Scientist: The target is a Sphingobacterium transcriptional regulator with an XRE-family HTH domain: MTHYSDIELEIINISLGVTIKLKRLENNLSQLDLGNMSNTDNTIVGRIERSEHISSWLNIYKVSQELNIEFSSLFILKKEIEILKMIDNCLVIEKRLTKEKQSFYNSLKIRIQNLFIELKSANEKPKNIEL

The starting design is a 75-residue minibinder: DDVDEELDEIEELVENAETEEQLRKALRLFEQLFERLLRRAMRRRDGDGEEDEELNERFFRLMTFIARAIDEFSQ

Where do they meet?

Colleague: Binder helix 3 runs from the target's N-terminal tail, across a hydrophobic patch around Leu9, Ile54 and Phe75, to Trp57. Helix 2 covers target Trp57, Leu58, Tyr61 and Phe71. All structures and binding outcomes here are computed, not measured.

Scientist: What does F34V+F60M+M63I do?

Colleague: Binder Phe34 starts against target Trp57, Tyr61 and Phe71, Phe60 against target Leu9, Asn13, Ile54 and Phe75, and Met63 against target Phe71 and Phe75. The mutant is a predicted loss. Ile63 keeps its partners, but Val34 loses Phe71 and Met60 retains only Phe75. Thinner packing is the likely cause.

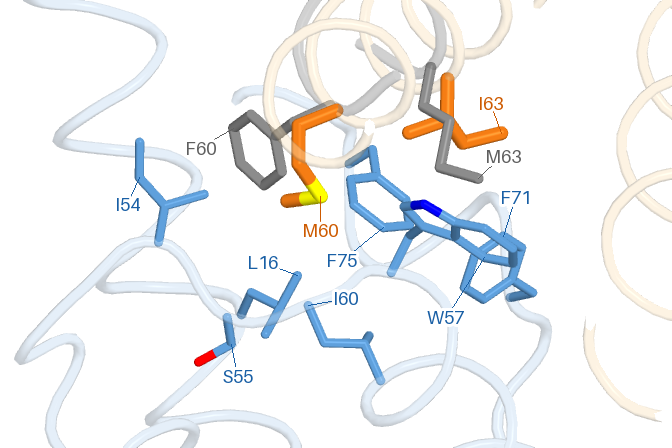
F60M and M63I, old side chains gray and new orange, lie among target residues in blue, including Ile54, Phe71 and Phe75. Throughout, dashed lines are the polar contacts of just the one model drawn; a bond that most other predictions lack is treated as absent in the text.

Scientist: And E11D+E50L+R68Y?

Colleague: Binder Glu11 hydrogen-bonds to target His3, Glu50 has no stable partner, and Arg68 bonds to the target's Thr2 backbone beside Tyr4. A large predicted loss follows. Both bonds vanish, while Leu50 and Tyr68 only graze the target, suggesting that the tail needs polar partners.

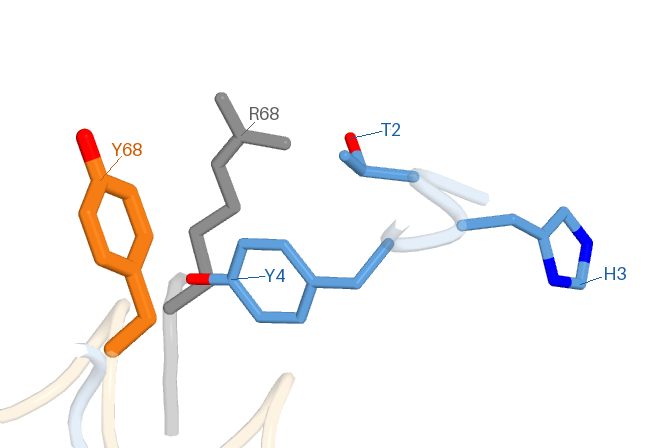
R68Y is shown with target Thr2, His3 and Tyr4.

Scientist: What about F65S+R68K?

Colleague: Binder Phe65 lies along target Met1, Thr2 and His3, near Arg68's backbone bond. This is a predicted loss. Ser65 bonds to His3 while binder Glu11 stops doing so, and Lys68 meets Thr2 and Tyr4 without bonding, probably loosening the tail.

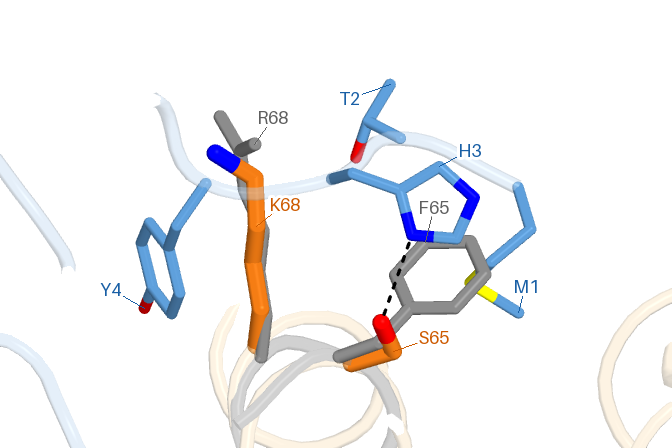
F65S and R68K appear beside target Met1 through Tyr4.

Scientist: Suppose it is N56T+F65S?

Colleague: Besides Phe65, this replaces binder Asn56, which bonds to the target backbone at Ser55 and Trp57. The result is a predicted loss. Thr56 merely rests on target Ile54, and Ser65 on target Met1. The missing backbone bonds may contribute.

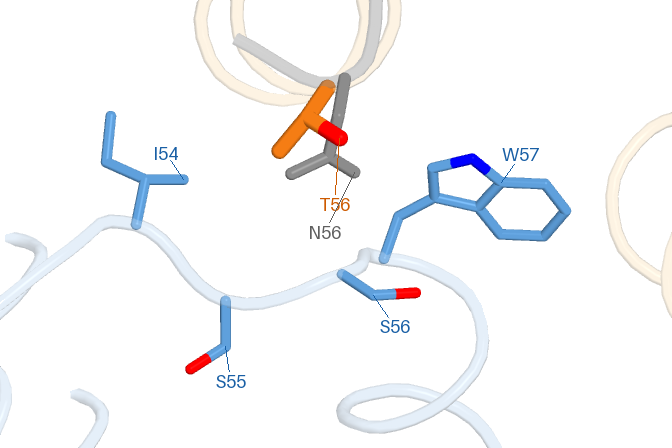
N56T is drawn with target Ile54 through Trp57.

Scientist: How does E50P+F60Y fare?

Colleague: Binder Glu50 is an unengaged loop residue, and Phe60 fills the hydrophobic patch. The pair gives a predicted loss. Pro50 stays clear, while Tyr60 keeps the packing and adds backbone bonds to target Leu9 and Asn13, so the contacts don't explain it.

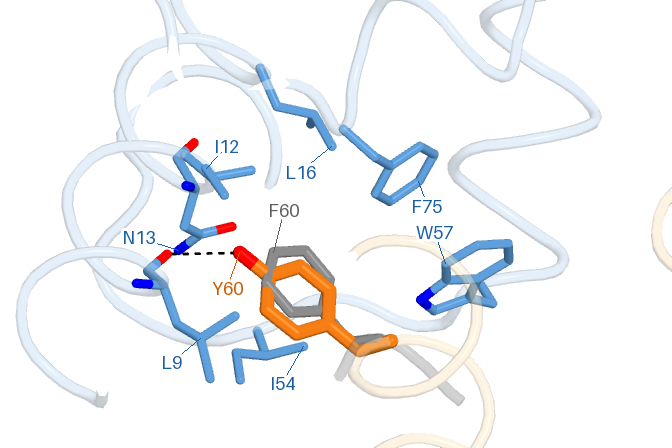
F60Y faces target Leu9, Asn13, Ile54 and Phe75.

Scientist: What happens with A67Q+R68K?

Colleague: Binder Ala67 touches target Phe75, and Arg68 holds the tail. This brings a predicted gain and becomes the incumbent. Gln67 bonds to the target's Ser72 backbone and reaches Ile76, while Lys68 bonds to target Thr2 and His3. Extra polar anchoring probably helps, though neither edit is tested alone, and R68K also appears in a losing mutant.

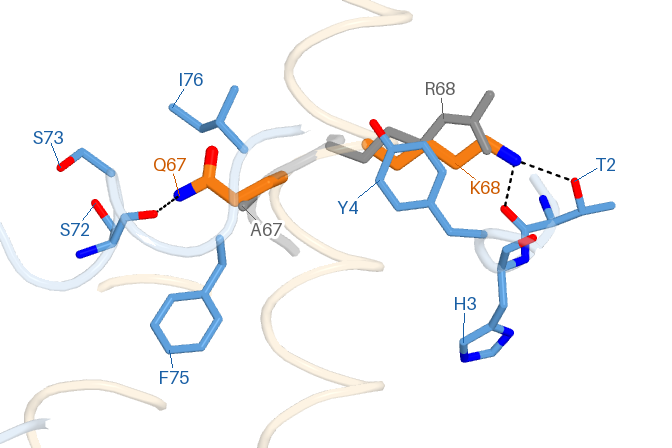
A67Q and R68K appear with target Thr2, His3, Ser72 and Phe75.

Scientist: And L38H alone?

Colleague: Binder Leu38, on helix 2, sits against target Tyr61 and Lys62. The edit is a predicted gain and is carried forward. His38 keeps both and adds target Leu58. Its polar ring may suit a surface mixing hydrophobic and charged groups.

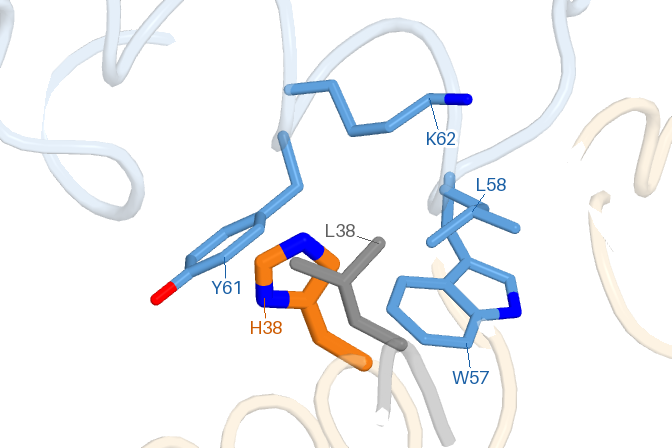
L38H sits by target Leu58, Tyr61 and Lys62.

Scientist: What comes of E31L+F59I+F65S?

Colleague: Binder Glu31 bonds to target Ser72 near the like-charged Glu70, Phe59 touches target Trp57, and Phe65 covers the tail. The prediction is level, so the incumbent stays. Leu31 meets target Phe71 and Ser72, Ile59 keeps Trp57, and Ser65 bonds to target His3, but binder Lys68 loses its bonds. Relieved repulsion may offset that.

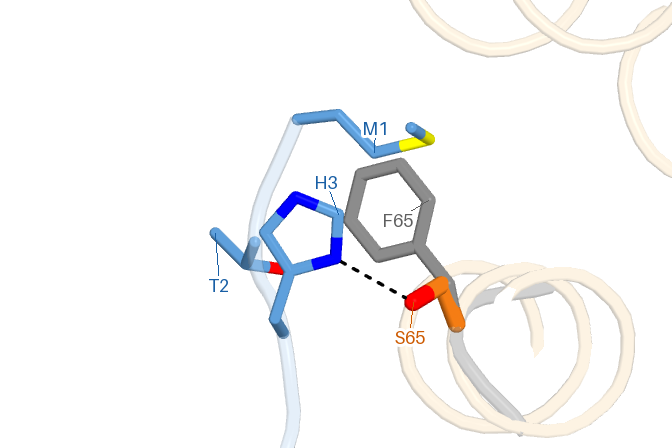
F65S is shown against target Met1, Thr2 and His3.

Scientist: How about F34T+E51D+N56S?

Colleague: Binder Phe34 occupies the aromatic cluster, loop residue Glu51 is free, and Asn56 bonds to the target's Trp57 backbone. A predicted gain makes this mutant the incumbent. Thr34 keeps the aromatic neighbours and hydrogen-bonds to Trp57, Asp51 bonds to target Ser56, and the binder's own Ser56 preserves the backbone bond. Short polar groups seem to fit here, though the credit can't be divided.

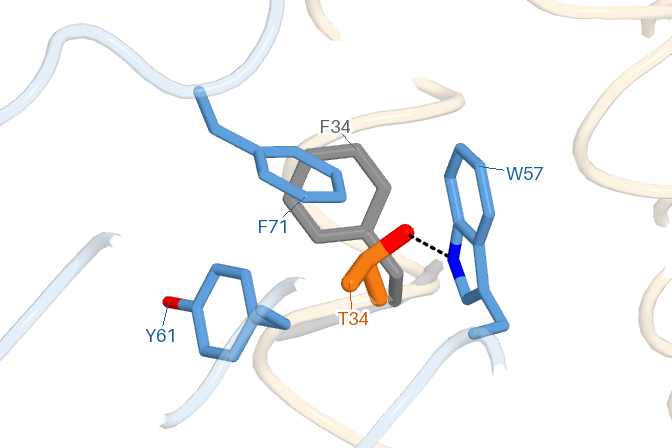
F34T lies among target Trp57, Tyr61 and Phe71.

Scientist: And E6D+E20L+F59I?

Colleague: Binder Glu6 and Glu20 lack lasting contacts, while Phe59 rests on target Trp57. Predicted binding is about unchanged, and the edits are dropped. Asp6 and Leu20 remain unengaged, and Ile59 still meets Trp57, so a ring seems optional there.

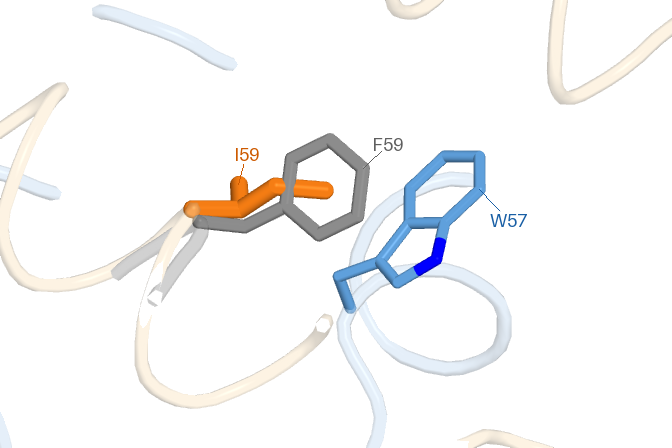
F59I is drawn beside target Trp57.

Scientist: What does T64A do?

Colleague: Binder Thr64 nestles among target Tyr4, Leu9, Ile12 and Phe75. The mutant ties with the incumbent, which stays. Ala64 keeps only Tyr4, so the other contacts apparently add little.

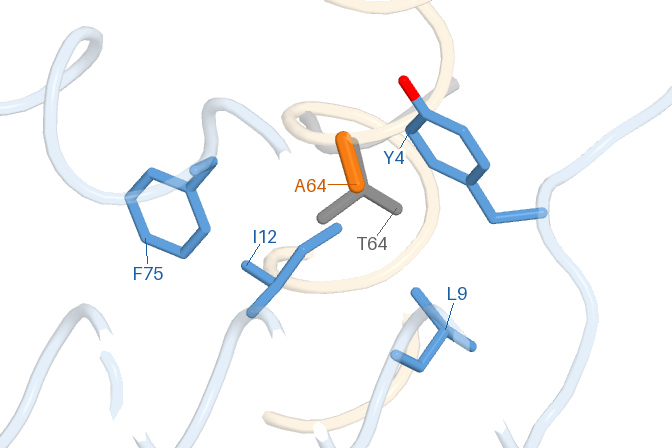
T64A appears with target Tyr4, Leu9, Ile12 and Phe75.

Scientist: What about E9K+F59I?

Colleague: Binder Glu9, on helix 1, has no target partner, and Phe59 has Trp57. There is no real predicted change, and neither edit is kept. Ile59 preserves that contact, and Lys9 engages nothing, probably making its charge reversal harmless.

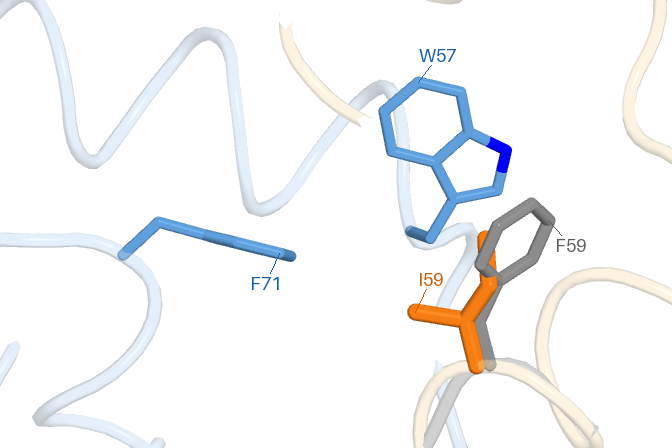
F59I is shown with target Trp57 and Phe71.

Scientist: And A41E?

Colleague: Binder Ala41 just brushes target Leu58. The prediction holds steady, so alanine stays. Glu41 leans on Leu58 and forms a salt bridge with target Lys62, but the cost of shedding water, or contacts lost elsewhere, may cancel the benefit.

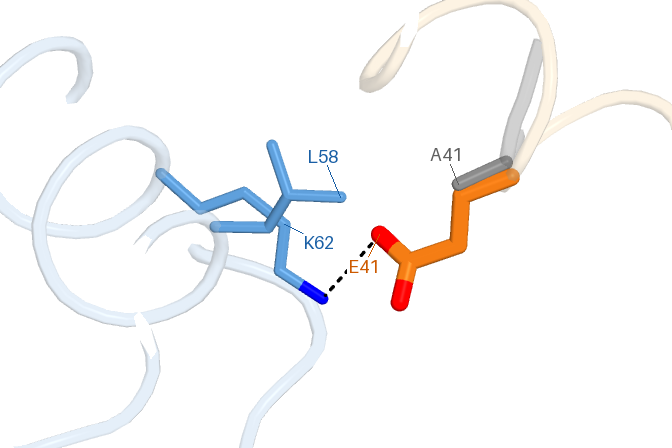
A41E faces target Leu58 and Lys62.

Scientist: How does F30M+G47E+F65S compare?

Colleague: Binder Phe30 touches target Trp57, Gly47 is free in the loop, and Phe65 lines the tail. It is a predicted draw, leaving the incumbent in place. Met30 and Glu47 find no partner, while Ser65 bonds to target His3. Binder helix 1 picks up target Met1, perhaps compensating.

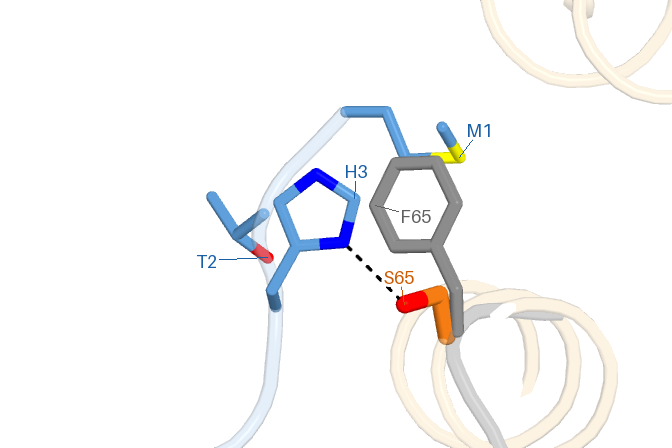
F65S sits alongside target Met1, Thr2 and His3.

Scientist: What of E35R?

Colleague: Binder Glu35 only skims target Tyr61. Neither gain nor loss is predicted, so it stays. Arg35 is equally peripheral, which probably explains why the charge matters little.

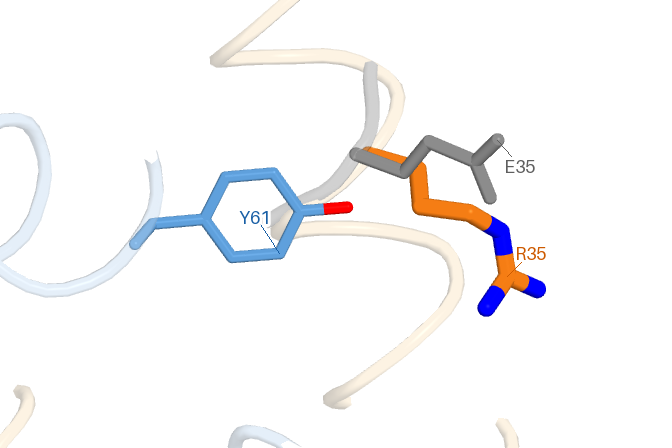
E35R is drawn near target Tyr61.

Scientist: And L29A+L55I?

Colleague: Neither binder leucine steadily contacts the target. The prediction hardly moves, and the incumbent remains. Ala29 stays unengaged and Ile55 grazes target Trp57, presumably too lightly to count.

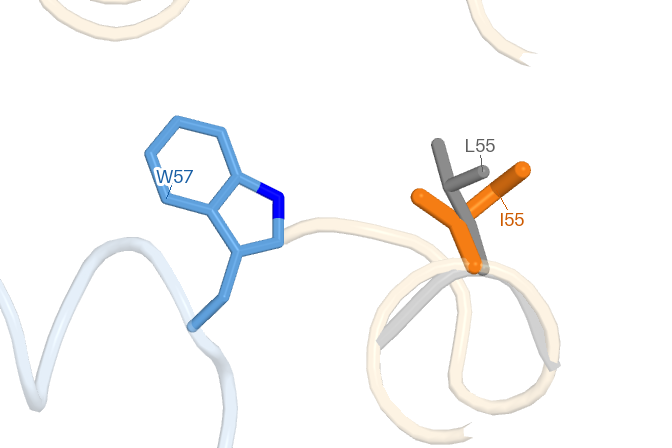
L55I appears near target Trp57.

Scientist: What happens with D48H+F60V+K68M?

Colleague: Binder Asp48 brushes target Asn39 and Lys62, Phe60 spans the hydrophobic patch, and Lys68 bonds to the tail. The predicted loss is large, and the binder shifts position. His48 is unengaged, Val60 reaches only target Ile54 and Phe75, and Met68 meets target Tyr4, Glu8 and Leu77 without hydrogen bonds. Weakening patch and tail contacts together is the likely reason.

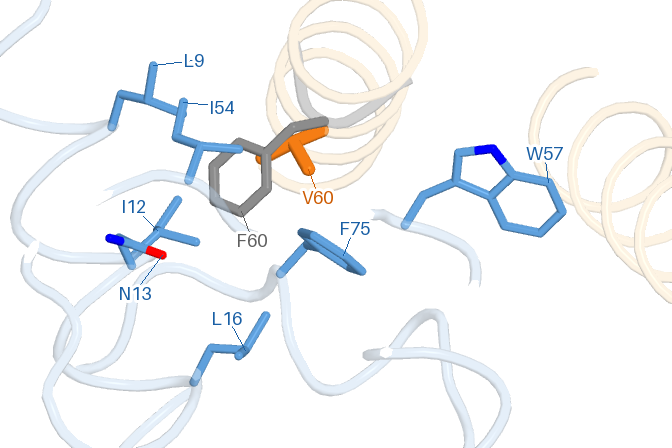
F60V is shown with target Leu9, Ile12, Asn13, Ile54 and Phe75.

Scientist: Which design is best overall?

Colleague: The one carrying F34T+L38H+E51D+N56S+A67Q+R68K, a large predicted gain over the start: DDVDEELDEIEELVENAETEEQLRKALRLFEQLTERLHRRAMRRRDGDGEDDEELSERFFRLMTFIQKAIDEFSQ

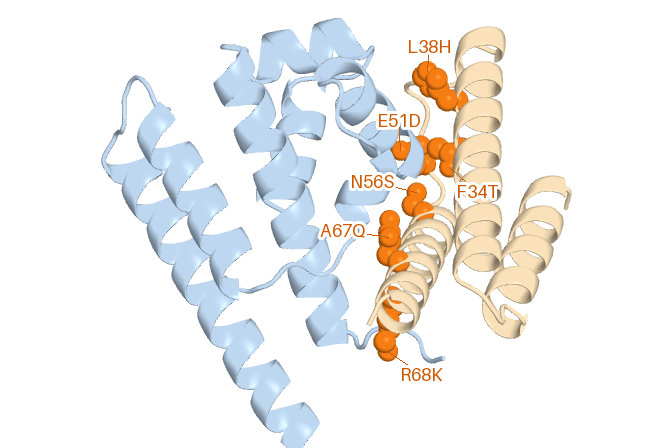
The final complex shows the target in pale blue, the binder in pale orange and the changed side chains as orange spheres.

Scientist: So what does this target want from a binder?

Colleague: The predictions favor a hydrophobic centre ringed by hydrogen bonds. Binder Phe60 fills the patch, with Met63 alongside and Arg61 paired with target Asp6. Glutamine at 67 and lysine at 68 reach the target backbone. Around target Trp57, they favor short polar residues together at binder positions 34, 51 and 56, and either phenylalanine or isoleucine at 59. Histidine at 38 is the only gain isolated to one edit.

They disfavor replacing binder Phe60, even with tyrosine, or giving up the backbone bonds at 56 and 68, though that evidence comes from combined edits, and one mutant loses Lys68's bonds at no net cost. Binder position 64 tolerates alanine, while a salt bridge from 41 and peripheral charge swaps bring no predicted benefit.